# Editing an antibody against an Asp23/Gls24 protein

The target is an Asp23/Gls24 family envelope stress response protein from Bacillota. The site spans several strands, a helix and nearby loops.

Target sequence: MPNKIISKDGTITITKDVIADIAGAATIECYGIVGMATQTLQDSLFQLIGTESLNKGISVKTKDDKISIDLYILVSYGTKISVVAQNIIENVRYKVEKLTGVGIEKINVIVQGVRTID

Starting antibody Fv: VH: QVQLVQSGAEVKKPGASVKVSCRASGYSVYDLGLSWVRQAPGQGLEWMGWILEGFKTEDYSQKLQGRVTMTTDTSTNTVYMELRTLQSDDTAVYYCARSYFEVVEEGPAPFINVWGQGTTVTVSS VL: DVVMTQSPLSLPVTLGQPASISCRSSQSLENNGFDDYLNWFQQGPGQSPRRLIYKTSERDSGVPDRFSGSGSGTDFTLKISRVEAEDVGVYYCMQNLQFPPTFGGGTKVEIK

Co-folded model of the target and the binder:
């Protein structure tokens, strides 16, 4: 399966939670990002997720031996979406593939809103 | 609770303009986008366009390009949709709807999840 | 623009029985092989639309589990496992992969 590394000596399985944790950390270090967002509205807003639970703003899917990552984010005001999204995609792919050896087919960026940074 | 409350019904003559307001409560129109969708009598739904105030972006369907303008008043948390050069086939119920999006390769993919009550605009001679 | 075709146009149903609505797109709605960008809305008599399903099969918050969506590529289905009286109205599919988003023509669900 796509989250497994099979070698002559055995199998390493990388859990979806590990992939999500790495993706979350890689996302929040990108310029223009306020943080990860809830996937559903809470108190009438998509909410900022605390740094201890970043994976709640991330969905990892597997299909046909391929992995897809959905990132739910909040961005700062005046952000150029195409630039920010591309930077996130590049950094998340790099970090996940480097740290786990697992190939990522697609990374989707879901912008849940704009916030000011205080 | 998130609510979108629209202005009241309008009756217009061909060639006139209409400006429909949509006041949001429970969230800021600055934080999330807003789409407009219309429904002619006995017909289906037609997406007109959206405004993403936080990104200084507005996009309109090709059919309506040049006749529609959307603006935001953040002090009152209200979005306005103005449709100019009205014709009889512009008679419809006009809905505002809260929008968010995913970035896909083709560009932003708009999602619609909360709708206003609708505003009936009748264009008759 | 992507053309969305729904069938049937009218669907008389018996309370407690299943119902199925079909939606077909003129282009594939697949992004990356994982998600198809197809949504379902319900419009009760005299009411505004409400979203039921997004990305083919994801139920919106507060939507009963008797509603389910399925399909891929160009062919999609909304199912109601046991129709209730409150389910009457018009159902619309919508694609949001290609700009502009486009809706199907609607399927009117009525109780026999």
């Amino acid at each position: 399966m796509p989250n497994k590394i099979i070698s002559k000596d055995g199998t390493i399985t990388i859990t979806k939670d590990v992939i999500a944790d790495i993706a979350g950390a890689a996302t929040i270090e990108c310029y223009g990002i306020v943080g990860m967002a809830t996937q559903t509205l809470q108190d009438s807003l998509f909410q900022l997720i605390g740094t201890e639970s970043l994976n709640k703003g991330i969905s990892v899917k597997t299909k046909d031996d391929k992995i897809s990552i959905d990132l739910y984010i909040l961005v700062s005001y005046g952000t150029k979406i195409s630039v920010v999204a591309q930077n996130i995609i590049e950094n998340v792919r790099y970090k996940v593939e480097k740290l786990t050896g697992v190939g990522i087919e697609k990374i989707n960026v879901i912008v849940q809103g704009v916030r000011t940074i205080d | 609770q998130v609510q979108l409350v629209q202005s009241g019904a309008e009756v217009k003559k061909p060639g006139a303009s209409v400006k429909v307001s949509c006041r949001a409560s429970g969230y800021s129109v600055y934080d999330l986008g807003l789409s407009w969708v219309r429904q002619a009598p006995g017909q289906g739904l037609e997406w007109m366009g959206w405004i993403l105030e936080g990104f200084k972006t507005e996009d309109y369907s090709q059919k309506l390009q040049g006749r529609v303008t959307m603006t935001t008043d953040t002090s009152t948390n209200t979005v306005y949709m103005e449709l100019r050069t009205l014709q009889s086939d512009d008679t419809a119920v006009y809905y505002c709807a809260r929008s968010y999006f995913e970035v896909v390769e083709e560009g932003p993919a708009p999602f619609i999840n909360v709708w206003g009550q609708g505003t009936t605009v009748t264009v008759s001679s | 623009d992507v053309v969305m075709t729904q069938s049937p146009l009218s669907l008389p149903v018996t309370l407690g029985q299943p119902a199925s609505i079909s939606c077909r797109s003129s282009q594939s709605l697949e992004n990356n092989g994982f998600d198809d960008y197809l949504n379902w809305f319900q419009q009760g008599p005299g009411q505004s639309p409400r979203r039921l399903i997004y990305k083919t099969s994801e139920r919106d918050s507060g939507v009963p589990d008797r509603f389910s969506g399925s399909g891929s590529g160009t062919d999609f289905t909304l199912k109601i496992s046991r129709v209730e009286a409150e389910d009457v109205g018009v159902y619309y599919c919508m694609q949001n992969l290609q700009f502009p988003p486009t809706f199907g023509g609607g399927t009117k669900v009525e109780i026999k």

Binder residues are marked HC (heavy chain) or LC (light chain), and unmarked residues are the target's. Numbering is sequential along each chain. All structures and binding outcomes here were computed, not measured. Each trial was compared with the parent sequence, the best design up to then.

## Trial 1: HC G54A

Introduced into the binder, HC G54A compromised predicted affinity. The CDR-H2 glycine had grazed Y77, G78 and V114, and the variant could not be placed reliably. This loop may need glycine's small size or backbone freedom.

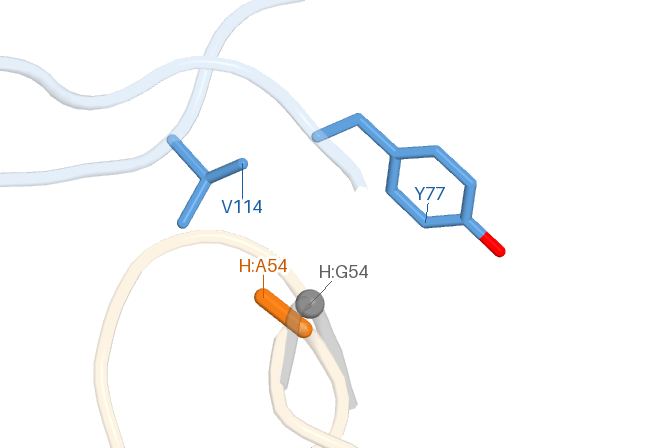
HC G54A near Y77 and V114, with the old side chain gray, the new one orange and target residues blue. Dashes in these pictures mark polar contacts in a single prediction; the discussion ignores those that don't recur across predictions.

## Trial 2: LC N31Y

The LC N31Y variant was predicted to bind less strongly than the parent sequence. The CDR-L1 asparagine had hydrogen-bonded to N108. A bulky ring may fit poorly here, though no dependable pose emerged to show it.

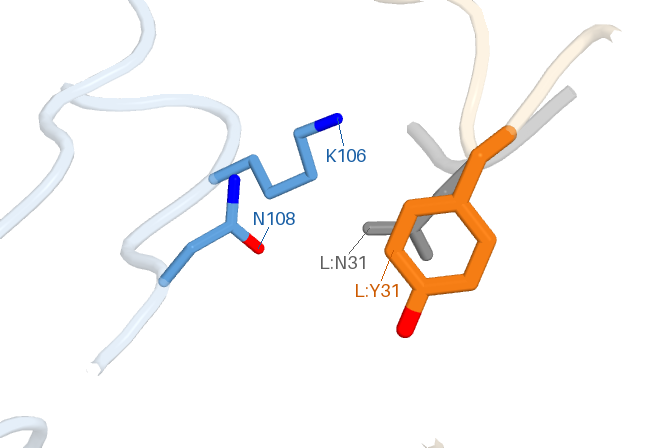
LC N31Y with K106 and N108.

## Trial 3: HC Y27Q, HC E102V and HC E105Q

The way I see it, these edits were a loss for modelled binding. HC Y27 had brushed S44, HC E102 had rested against I110, and HC E105 had no stable partner. The variant's placement was uncertain, leaving the cause unresolved.

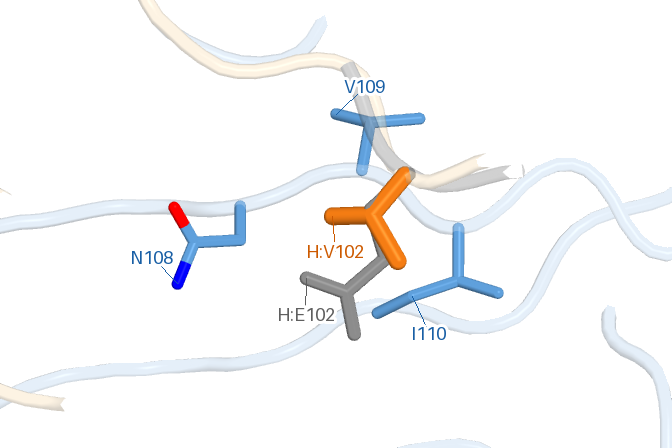
HC E102V with N108, V109 and I110.

## Trial 4: HC D31Y, HC F101V and LC N32H

Together, these edits left predicted affinity about the same, and they were not kept. HC Y31 traded a salt bridge with R115 for contact with V114. HC V101 held the backbone hydrogen bond to V111 but lost I81, while LC H32 still lay against K106.

Elsewhere, HC V103 reached I81, HC E105 engaged I89 and R93, and LC D35 lost its salt bridge with K61. Gains and losses may have cancelled.

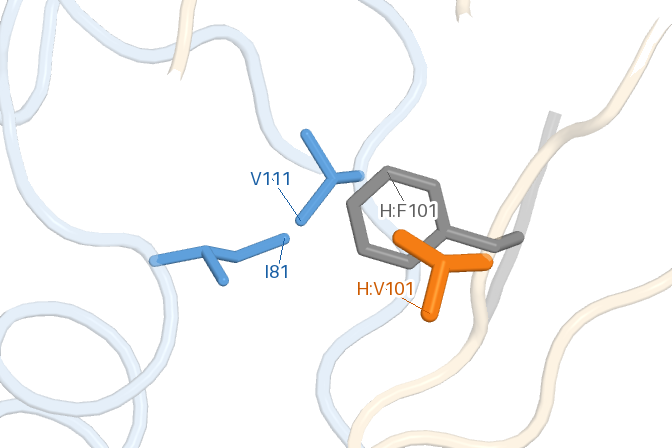
HC F101V with I81 and V111.

## Trial 5: HC G54V

The HC G54V variant was expected to bind less strongly than the parent sequence. Like alanine, valine gave no trustworthy pose, again suggesting that the loop beside Y77, G78 and V114 accommodates a side chain poorly.

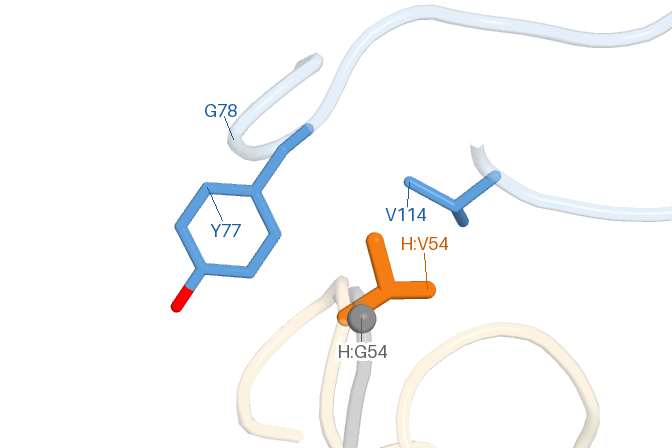
HC G54V laid onto the earlier design's pose, with Y77, G78 and V114.

## Trial 6: HC D31G, HC F101L and HC V104N

I read this trio as a gain for predicted binding, and it was carried forward. HC G31 gave up the R115 salt bridge and only skimmed G113 and V114. HC L101 retained I81 and the backbone bond to V111, with less packing against V111. HC N104 gained a backbone hydrogen bond to Q86, where valine had no steady contact.

HC E105 also met I89 and formed a salt bridge with R93. CDR-H3 may have settled better against the helix, but no single edit can take the credit.

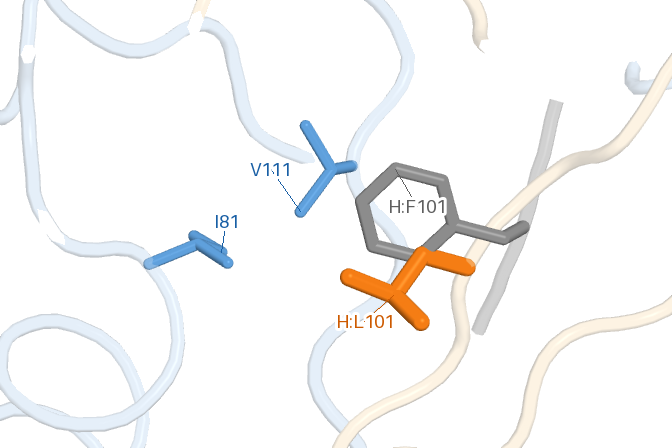
HC F101L with I81 and V111.

## Trial 7: HC V103I

Introducing HC V103I improved computed affinity, and the edit was kept. Valine had touched A85 and made a backbone hydrogen bond with V109. Isoleucine preserved both and also reached I81. Its extra carbon probably filled hydrophobic space between helix and strand without disturbing the backbone pairing.

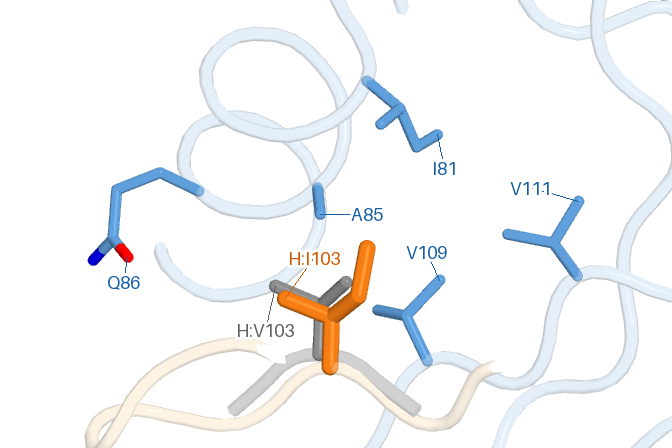
HC V103I with I81, A85, Q86, V109 and V111.

## Trial 8: HC G31L, HC L101M and LC F34M

This variant was predicted to bind far less strongly than the parent sequence. HC G31 had skimmed G113 and V114, HC L101 had backbone-bonded to V111, and LC F34 had spread across K61 to K63, K66 to S68, E105 and K106. Flexible methionine may replace that broad ring poorly, but with three edits and no credible pose, this is a guess.

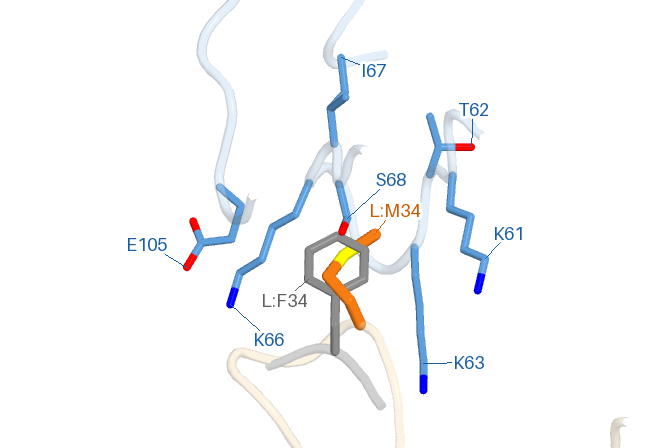
LC F34M with K61, T62, K63, K66, I67, S68 and E105.

## Trial 9: HC S28I, HC Y30D, LC N31I and LC N32A

To my eye, these edits were a gain for modelled binding, and all were retained. HC I28, like serine, made no lasting contact. HC D30 only grazed Y77, whereas tyrosine had leaned on Y77 and T116. LC I31 kept asparagine's contact with K106, and LC A32 added a light touch there to those with K66 and E105.

The K106 salt bridge passed from LC D35 to LC D36, LC F34 lost E105, and HC N104's backbone bond to Q86, which had lapsed, returned. These contacts do not clearly explain the gain.

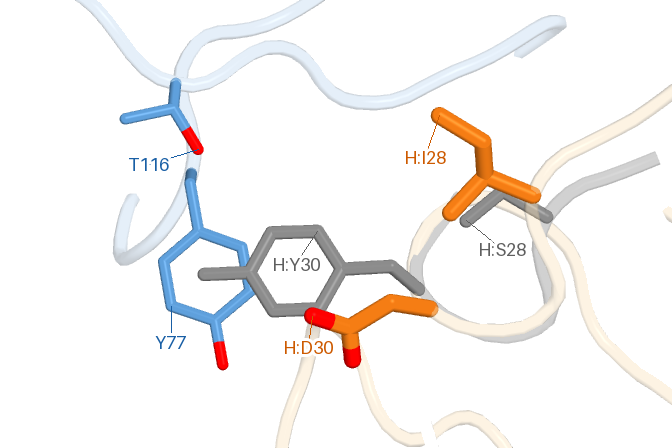
HC Y30D and HC S28I with Y77 and T116.

## Trial 10: HC E102Q, LC G33Y, LC F34I and LC K55N

Introduced together, these edits severely compromised predicted affinity, and the pose shifted. HC Q102 stayed against N108 and I110, escaping the like charge of D70 but losing a salt bridge with K106. LC Y33 pressed on K63, which glycine had only brushed. LC I34 met just K61 in place of phenylalanine's broad patch, and LC N55 lost a salt bridge with D70.

LC D36 and LC Y37 also let go of K106. New heavy-chain contacts with L41, I107 and V111 apparently could not offset the loosened light chain.

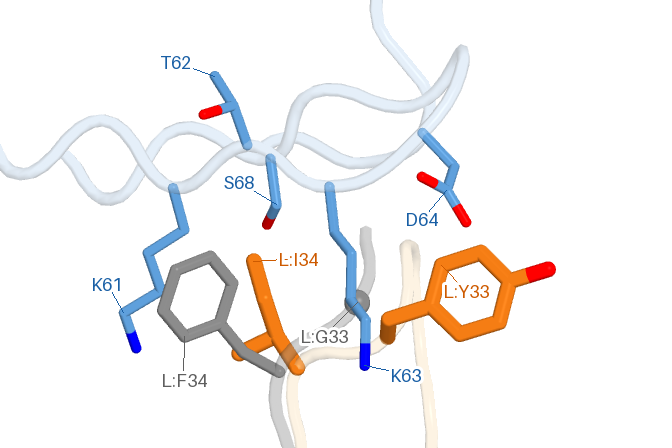
LC F34I and LC G33Y with K61, T62, K63, D64 and S68, the old binder laid onto the new pose.

## Trial 11: HC E53D

The HC E53D variant bound less strongly than the parent sequence in the prediction. Glutamate had just reached Y77, while the shorter aspartate found no stable partner. HC R98 gained a hydrogen bond to the Q112 backbone, so the contacts explain little of the decline.

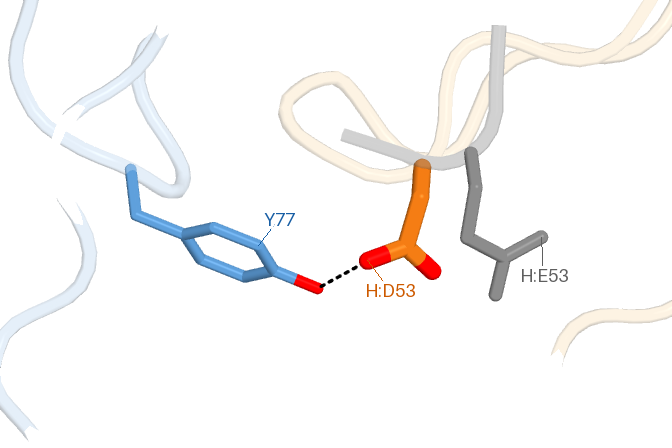
HC E53D with Y77.

## Trial 12: HC G54A

As I see it, HC G54A was a loss for predicted binding on this newer parent sequence too. This time alanine could be seen nestling against Y77 and V114, where glycine had grazed Y77 and G78. The added contact did not help, perhaps because it strained the loop.

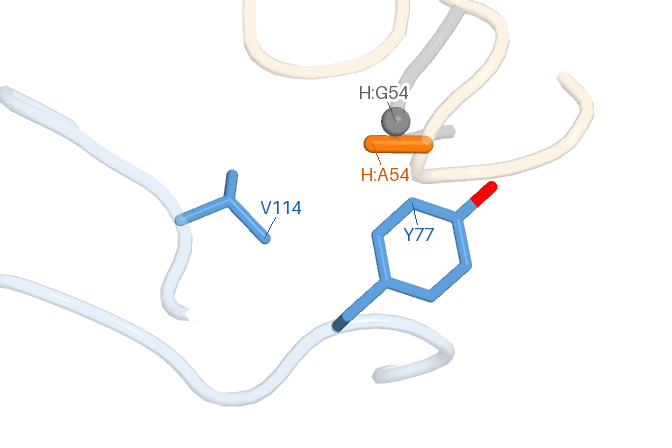
HC G54A with Y77 and V114.

## Trial 13: HC E106Y

Placed in CDR-H3, HC E106Y improved expected affinity and was carried forward. Glutamate had no steady partner, whereas tyrosine lay against the target's K106. An aromatic ring can cover the hydrocarbon stem of a lysine, which may explain the benefit.

HC N104 also gained packing and a hydrogen bond with N108, and the HC Q1 backbone bonded to S44. HC F55 lost V75, V111 and V114.

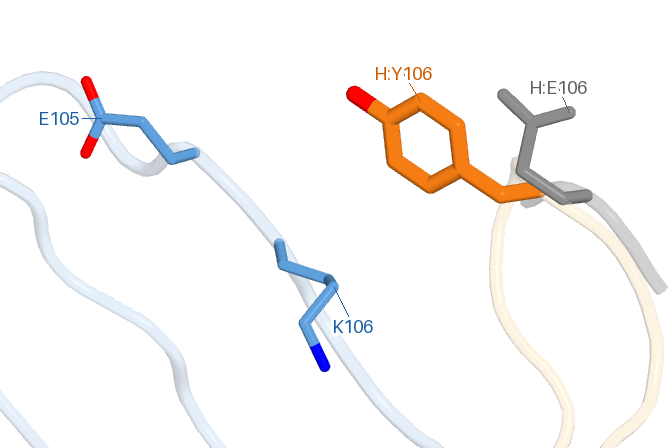
HC E106Y with the target's E105 and K106.

## Trial 14: HC E102F, LC G33W and LC D35R

This variant was modelled as binding far less strongly than the parent sequence. HC F102 removed the like charge near D70 and kept I110, but lost N108. LC W33 covered K61 to K63 and S68, far more than glycine had, while LC F34 lost K63. LC R35 gave up aspartate's salt bridge with K63 and found no replacement.

Some CDR-H2 contacts were gained, to no avail. A positive charge among lysines and crowding by tryptophan are both plausible causes.

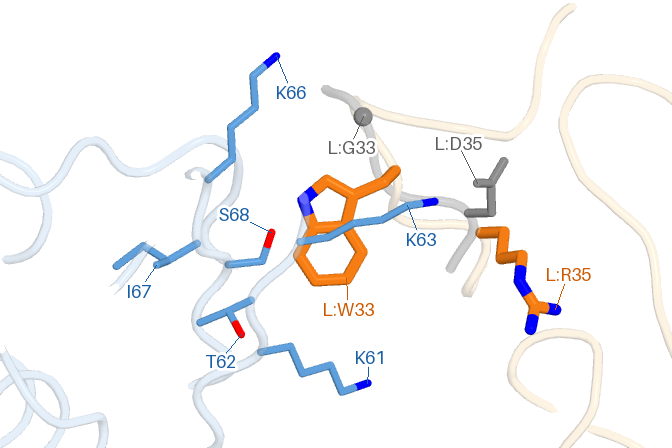
LC G33W and LC D35R with K61, T62, K63, K66, I67 and S68.

## What this target wants

The best design came from trial 13. It carried HC S28I, Y30D, D31G, F101L, V103I, V104N and E106Y, plus LC N31I and N32A. Its predicted binding was far better than the starting design's, with moderate confidence in the interface.

Final sequence: VH: QVQLVQSGAEVKKPGASVKVSCRASGYIVDGLGLSWVRQAPGQGLEWMGWILEGFKTEDYSQKLQGRVTMTTDTSTNTVYMELRTLQSDDTAVYYCARSYLEINEYGPAPFINVWGQGTTVTVSS VL: DVVMTQSPLSLPVTLGQPASISCRSSQSLEIAGFDDYLNWFQQGPGQSPRRLIYKTSERDSGVPDRFSGSGSGTDFTLKISRVEAEDVGVYYCMQNLQFPPTFGGGTKVEIK

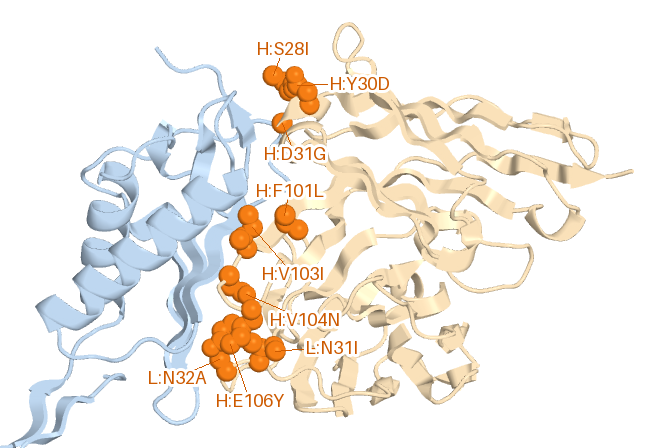
The final complex, with the target pale blue, the binder pale orange and side chains that differ from the start as orange spheres.

The predictions favor a CDR-H3 that pairs backbone to backbone with V109 and reaches the helix. Isoleucine at HC 103 and tyrosine at HC 106 have the clearest support, each having been tested alone. Around them, HC N104 hydrogen-bonded to N108, HC E105 paired with R93, HC Y100 and HC E102 covered I110, and HC F55 met I81.

On the lysine-rich strands, the models favor an aromatic ring at LC 34, acids at LC 35 and LC 36 facing K61, K63 and K106, and lysine at LC 55 opposite D70. That evidence is softer, since these positions were edited only in groups or not at all.

The predictions argue against alanine or valine at HC 54, aspartate at HC 53 and tyrosine at LC 31. More tentatively, they discourage bulky rings at LC 33, a positive charge at LC 35, and replacing LC F34 or HC E102.